User: The target is a DUF1311 domain-containing protein from a Nitrospinota bacterium.
Target sequence: MNKTTVITRAMVVILACPVAWGKVWAENCLDADSQSEMNFCASNEAKETDRELEAVYKKLLKKIDPEDQARLRAAQSAWVVYRRKQCEFNTSGSIGGSIHPTVLAYCYAYFAEQQKKILQEQLECEEGNLSCAGHGRSE
Starting minibinder: MTEEELEEAKEKVEEMKEEFRAAGDPRGLALVNLFEMAARAGLLRLAGRVYKLVEKFARELRASQ

Here is the predicted structure of the unmutated complex.
Amino acid sequence: MNKTTVITRAMVVILACPVAWGKVWAENCLDADSQSEMNFCASNEAKETDRELEAVYKKLLKKIDPEDQARLRAAQSAWVVYRRKQCEFNTSGSIGGSIHPTVLAYCYAYFAEQQKKILQEQLECEEGNLSCAGHGRSE
Amino acid sequence: MTEEELEEAKEKVEEMKEEFRAAGDPRGLALVNLFEMAARAGLLRLAGRVYKLVEKFARELRASQ
């Protein structure tokens, strides 16, 4: 994790402890001049959306009974494979081109945000709703 | 970005799309496609991030002409 517009070599050394965060990479991505900088920023967006999805997924797992946990785990595993194959298809026109890693990472982020919305809807279901896991199974 | 900013961005992106087509800029067109996908899905944060890349590539194209 490299950041700051300060002294080139010193930016890393000052406080290794804090794992410098904040908006640093987001600001740099607005001014990215190279393909490698764009790839890095797109990869970070994909990682951020994956972390957000995992947080919702873990919350949902804690809310539902073990039988539905098994169903959710199986569904999420299939979704991981689906996303990979769908993004390979969606970005195939740029394979071999310098933009491909950037558009592939943003494709991953797109599907992670969609999946996060789907799981969030399950998490927000009212108790007793028969269209939701774990909320209506007590019928 | 807000939903109002997204609608503004859609109009600007259509203009930049035509600039990329005229110049034969495949990288700009790929970024436009990503923006259009995110915008259709209402993914405001992703649309905003991709929009800034579209805008940057359009500025670079204009500077090179």

Reply: Every structure and outcome here comes from computational prediction, and nothing has been measured.

User: Would P26S with L34M strengthen the binder's modelled grip on the target?

Reply: Yes, it is predicted to strengthen binding, and this mutant becomes the parent. In the binder's second helix, L34 lies against target V103 and Y106, whereas M34 meets Y106 and C107. Flexible methionine may fit this hydrophobic surface better. Position 26 makes no lasting contact either way, but neither mutation is tested alone.

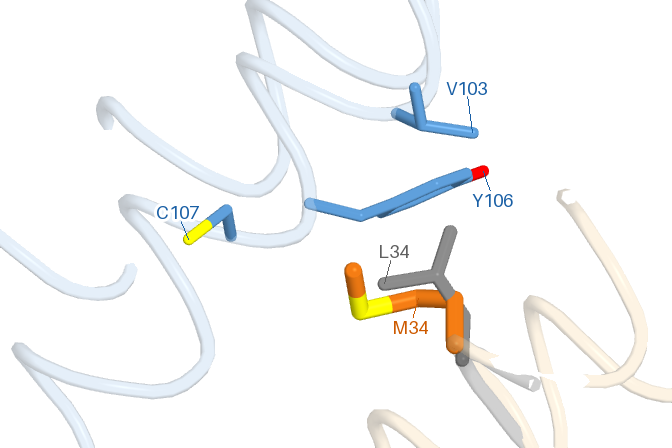
L34M beside target V103, Y106 and C107, with the old side chain gray, the new one orange and target residues blue. The close-ups each come from a single predicted structure, whose polar contacts are dashed; the text goes by what most predictions agree on, which may be fewer bonds.

User: Is M37V with K52R expected to increase affinity?

Reply: No, a large decrease is expected. Binder position 37 still touches target Y110, and position 52, in the third helix, still touches target L30. With the same partners on both sides, the contacts don't explain the drop.

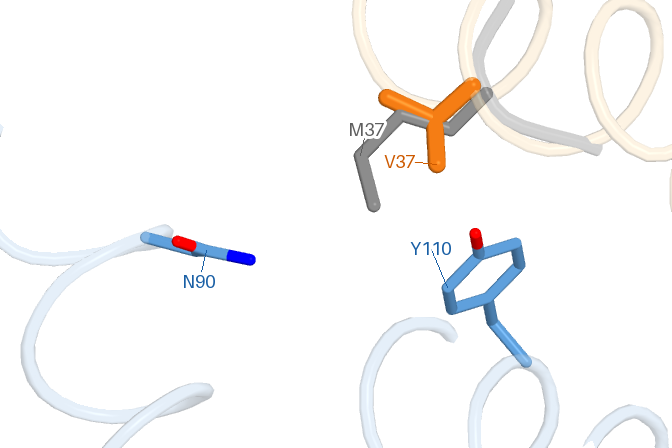
M37V with target N90 and Y110.

User: Can L31F with R49F be regarded as beneficial in the model?

Reply: No, it is predicted to be very detrimental, and no reliable bound arrangement emerges. In the parent, L31 rests on target I99 and R49 forms a salt bridge with target E45. Either rigid ring might be hard to accommodate.

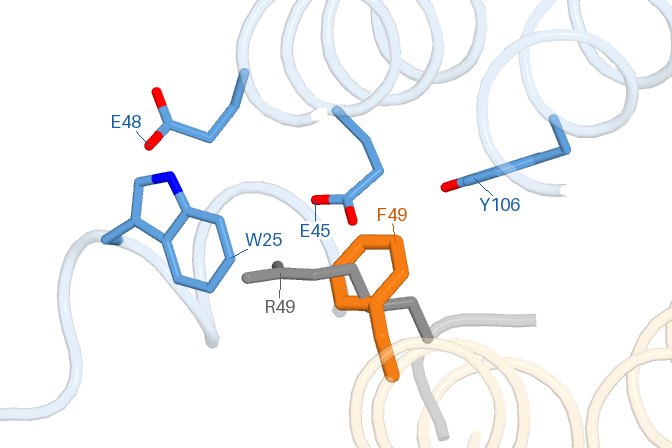
R49F with target W25, E45, E48 and Y106.

User: How do R27Y and L43I affect the computed favourability of binding?

Reply: It goes down. Binder residue 27 stays on target I99, trading a hydrogen bond to Q35 for bonding to S98. In the binder's loop, residue 43 keeps target Y110 and E113 but exchanges K117 for Q114. These swaps give no obvious reason for the decline.

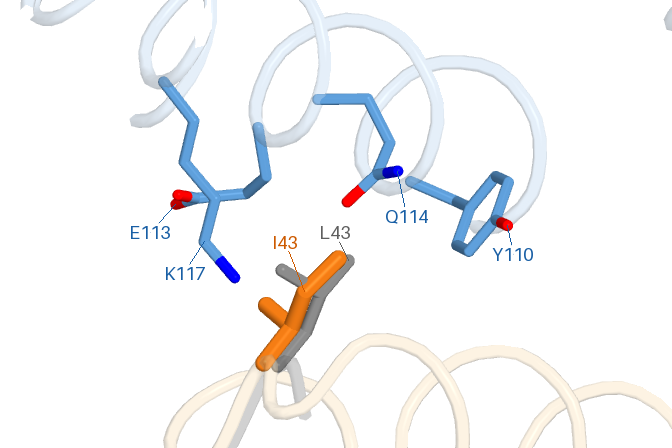
L43I with target Y110, E113, Q114 and K117.

User: My colleague expects the A38N, L53K mutant to bind more poorly than the parent. Is that so?

Reply: Yes, it is predicted to be far poorer, with no dependable placement on the target. Binder A38 only grazes target Y110, while L53 nestles against target M38 and Y106. A charge in that greasy spot is a plausible cause, though N38 may contribute.

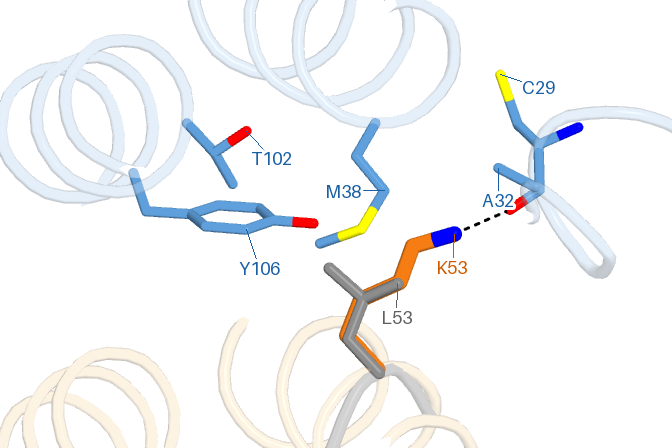
L53K with target C29, A32, M38, T102 and Y106.

User: Would M37V alone strengthen the predicted grip?

Reply: No, it greatly weakens the modelled grip, so K52R is not needed to explain the earlier loss. Valine still reaches target Y110, but being short and branched, it probably covers the ring less well than methionine. It also suits helices less.

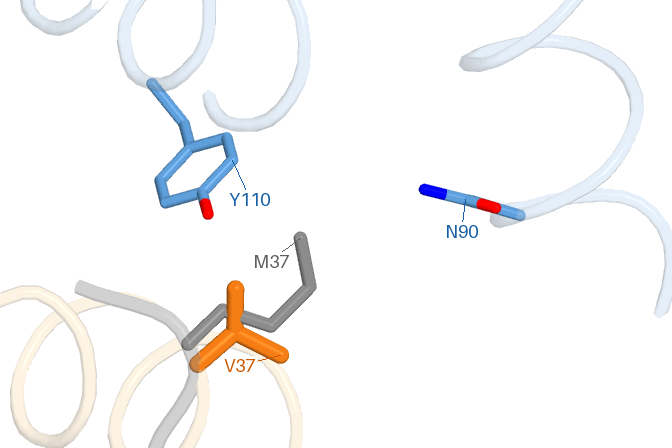
M37V with target N90 and Y110.

User: Are R40K, A41S and L43D together expected to increase affinity?

Reply: No, little change is expected, and the parent stays. Binder position 40 has no stable partner either way. S41 remains on target Y110 but loses the backbone hydrogen bond to K117, while D43 keeps only target E113, releasing Y110 and K117. Those lost contacts appear dispensable.

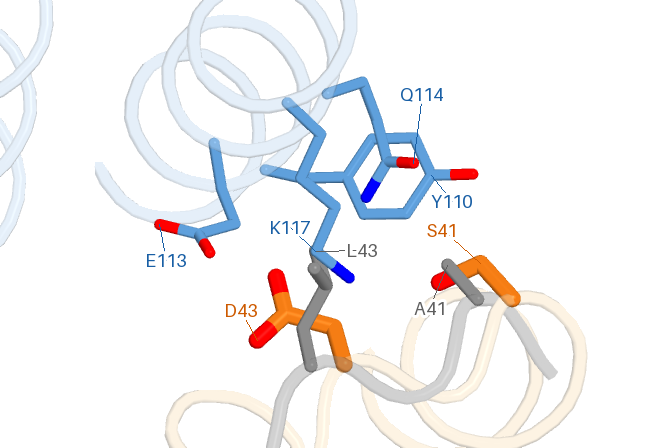
L43D and A41S with target Y110, E113, Q114 and K117.

User: Can R49L be regarded as beneficial for predicted engagement?

Reply: Yes, it is computed to be beneficial, and it is carried forward. Binder residue 49 gives up its salt bridge with target E45 but still lies against that side chain. Exposed salt bridges often contribute little, and leucine may offer a compact, helix-friendly fit against the glutamate's carbon stem.

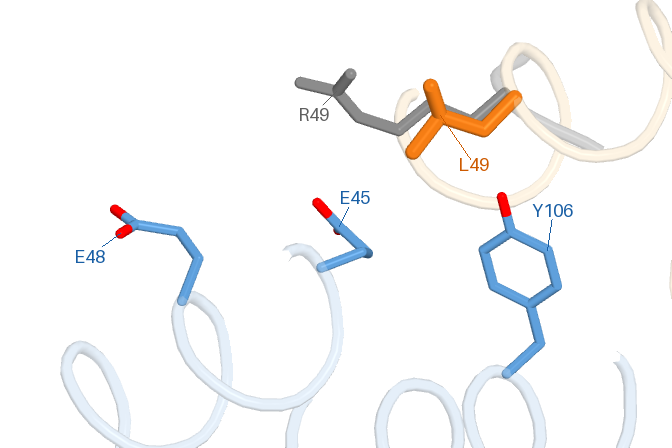
R49L with target E45, E48 and Y106.

User: What happens to the modelled favourability of binding with A41P and G42Q?

Reply: It falls steeply, and the binder shifts on the target. A41 loses its contact with target Y110 and its backbone bond to K117, and position 42 no longer brushes K117. Proline may distort the end of the second helix, or the loop may need glycine's flexibility.

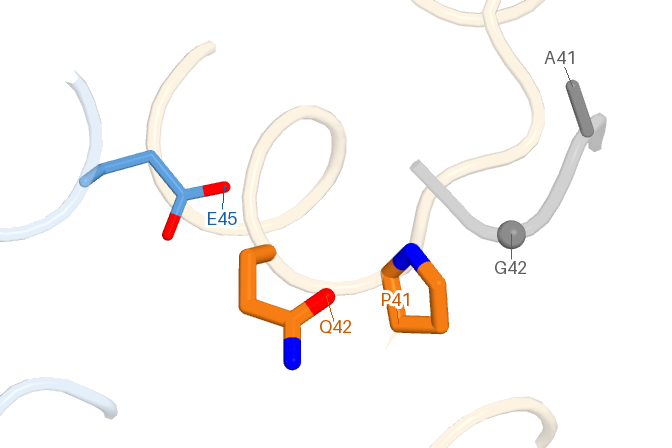
A41P and G42Q with target E45, the old binder overlaid on the new pose.

User: Is my colleague right to expect poorer binding from V50L?

Reply: Yes, the prediction is weaker. Both side chains touch target Y106, but with leucine, binder L31 leaves target I99 and binder K56 leaves target D33. The larger residue may nudge the helices out of position.

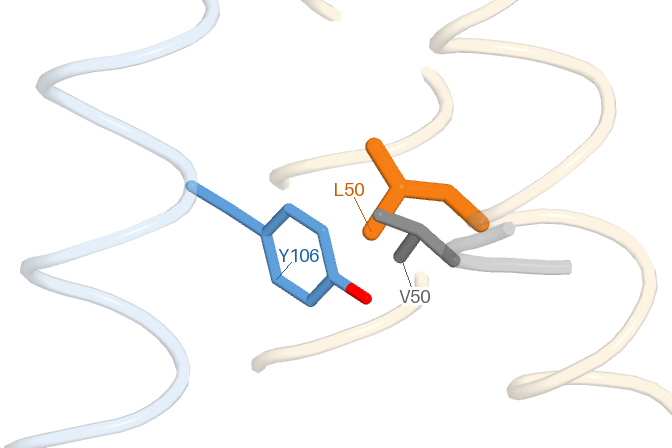
V50L with target Y106.

User: Would L43I, L46F and L49A strengthen the modelled grip?

Reply: No, the predicted grip is far weaker, and the complex cannot be placed with confidence. The parent's L43 touches target Y110, E113 and K117, its L46 sits among Y106, A109 and Y110, and its L49 meets E45. Phenylalanine could crowd the tyrosines while alanine leaves a gap, but the effects can't be separated.

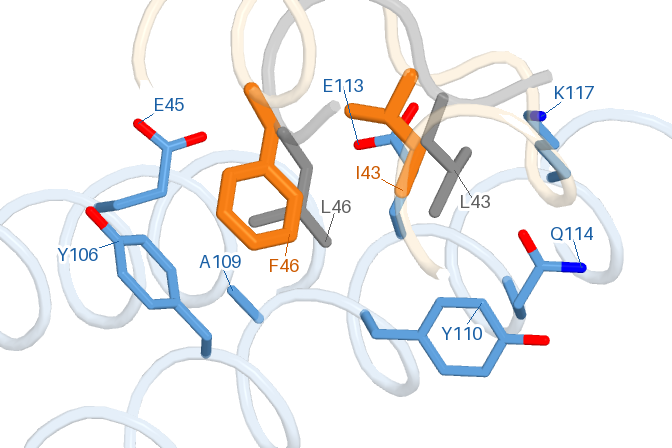
L43I and L46F with target E45, Y106, A109, Y110, E113, Q114 and K117.

User: Is the R27V, M37T, L49H mutant expected to have higher affinity?

Reply: No, much lower affinity is expected. Binder H49 keeps target E45 and adds a hydrogen bond to Y106, but V27 scarcely reaches target I99. T37 still meets target Y110, yet it is short and branched like valine, so it may share that weakness.

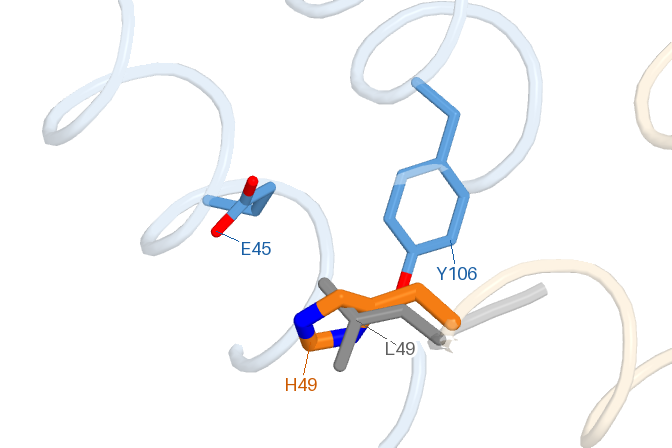
L49H with target E45 and Y106.

User: Can M37R, R45K and L49K be regarded as helpful in the model?

Reply: No, they are predicted to be strongly detrimental. Binder K49 forms salt bridges with target E45 and E48, while residue 45 keeps E52 and trades E45 and E113 for E48. R37 puts a charge by target Y110, and binder L53 loses target M38. Pairing with the acidic patch apparently cannot offset the other changes.

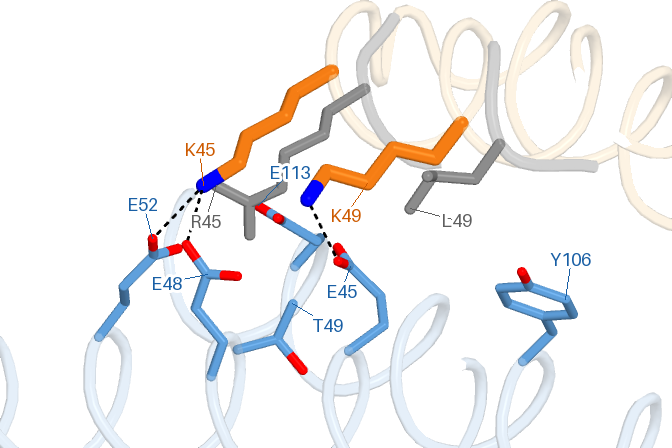
R45K and L49K with target E45, E48, T49, E52, Y106 and E113.

User: How does F57E affect the computed favourability of binding?

Reply: It drops sharply. F57, in the binder's third helix, leans on target M38, whereas glutamate finds no lasting partner. This single mutation suggests that nonpolar cover for M38 matters.

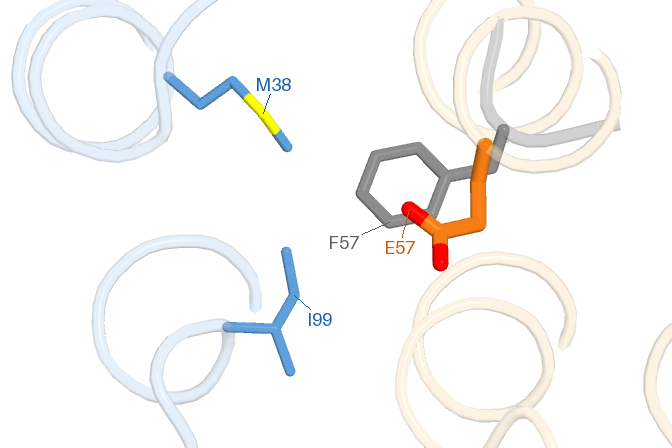
F57E with target M38 and I99.

User: My colleague predicts poorer binding with A30E, L31F and L46A. What is your view?

Reply: The model agrees, by a wide margin. Binder F31 extends from target I99 to T102 and V103, but E30 loses alanine's light touch on I99 and V103. A46 bonds to target E113 through the backbone while abandoning Y106, A109 and Y110. That lost packing is a likely cause, although L31F also features in an earlier unfavourable mutant.

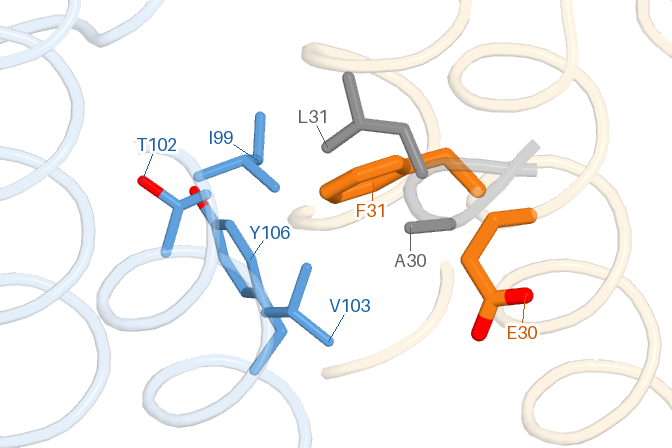
L31F and A30E with target I99, T102, V103 and Y106.

User: Would A41V with L46I strengthen the predicted grip?

Reply: No, modelled binding stays roughly where it was, so the parent is kept. Binder V41 holds target Y110 and gains Q114, losing the backbone bond to K117. I46 keeps target A109 and trades the tyrosines for E45. Position 46 may therefore need suitable bulk more than particular partners.

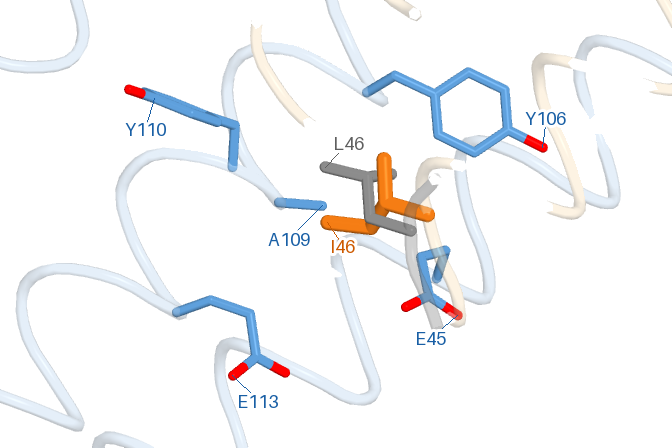
L46I with target E45, Y106, A109, Y110 and E113.

User: Are R27D, L43D and E60D expected to increase affinity?

Reply: Yes, an increase is expected, and this mutant becomes the parent. Binder D27 stays on target I99 and adds a hydrogen bond to S98. D43 leaves target Y110 and K117, only skimming E113 and Q114. The shorter D60 no longer sits near target D33, which may ease repulsion, and binder F57 gains target I99. No mutation is isolated, and since Y27 also bonds to S98 in a weaker mutant, that bond alone is no guarantee.

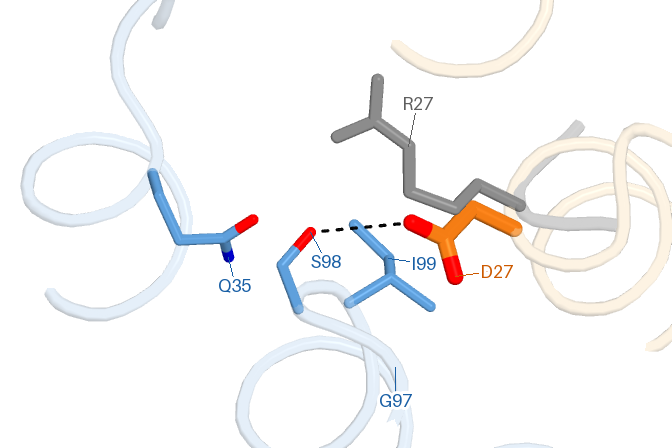
R27D with target Q35, G97, S98 and I99.

User: Can D27E be regarded as beneficial in the prediction?

Reply: No, it is predicted to be inconsequential, and D27 stays. Glutamate keeps the contacts with target S98 and I99 and adds hydrogen bonds to their backbone. Either acid seems to suit this target loop and helix start.

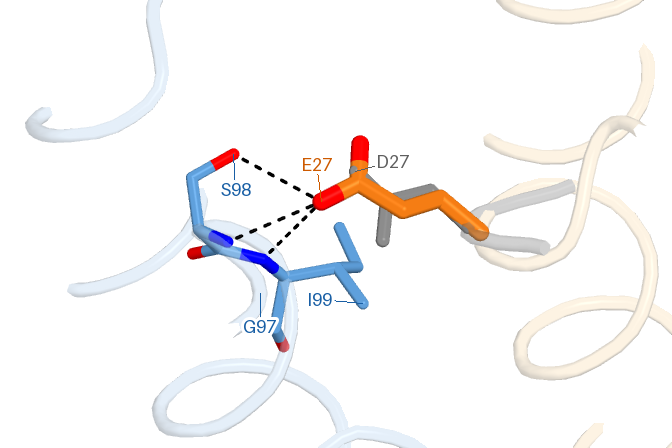
D27E with target G97, S98 and I99.

User: How do L31S and M34A affect the modelled favourability of binding?

Reply: It goes down substantially. Binder residue 31 loses target I99, and residue 34 loses Y106, C107 and Y110, leaving both just grazing V103. Binder D27's bond to target S98 disappears too. Such small side chains probably leave the hydrophobic surface poorly covered.

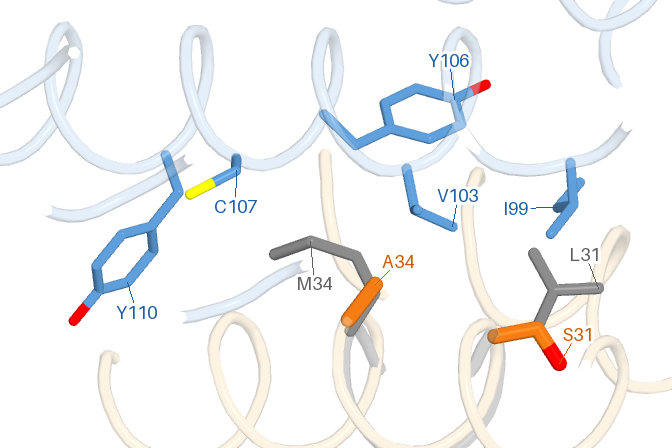
M34A and L31S with target I99, V103, Y106, C107 and Y110.

User: Which design is best overall, and what does this target want?

Reply: The best carries P26S, R27D, L34M, L43D, R49L and E60D. It is predicted to bind far better than the starting design, with a confidently modelled interface.
Final sequence: MTEEELEEAKEKVEEMKEEFRAAGDSDGLALVNMFEMAARAGDLRLAGLVYKLVEKFARDLRASQ

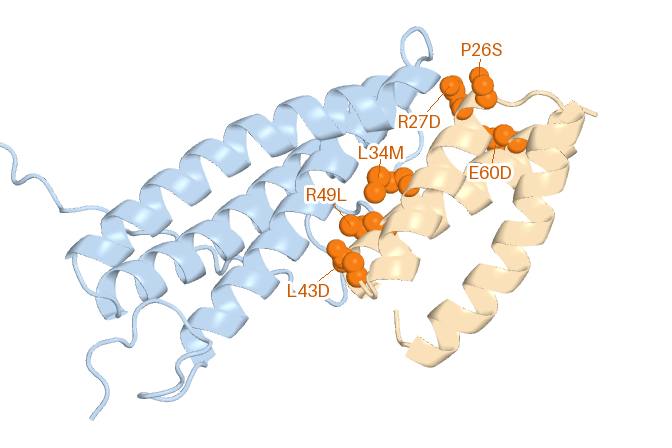
The final complex, with the target pale blue, the binder pale orange and side chains that differ from the start as orange spheres.

The predictions favour nonpolar cover for target M38, I99, Y106, C107 and Y110. On the binder's second helix, that means L31 on I99, M34 across Y106, C107 and Y110, and M37 on Y110. On the third, it means leucine or a similar residue at 46, compact V50 on Y106, and L53 and F57 on M38. Beside target E45, leucine at binder position 49 is preferred to arginine.

Polar contacts line the rim: aspartate or glutamate at binder position 27 meets target S98, binder R45 pairs with target E45 and E52, and binder K56 pairs with target D33. Binder position 41 appears to accept alanine, serine or valine, and 43 accepts aspartate.

The clearest changes to avoid in the binder are valine at 37, leucine at 50 and glutamate at 57. Combined mutants also argue against shrinking 31 and 34, phenylalanine at 31, 46 or 49, lysine at 53, and proline at 41 with loss of G42. Extra hydrogen bonds or salt bridges are not predicted to make up for poorer hydrophobic packing.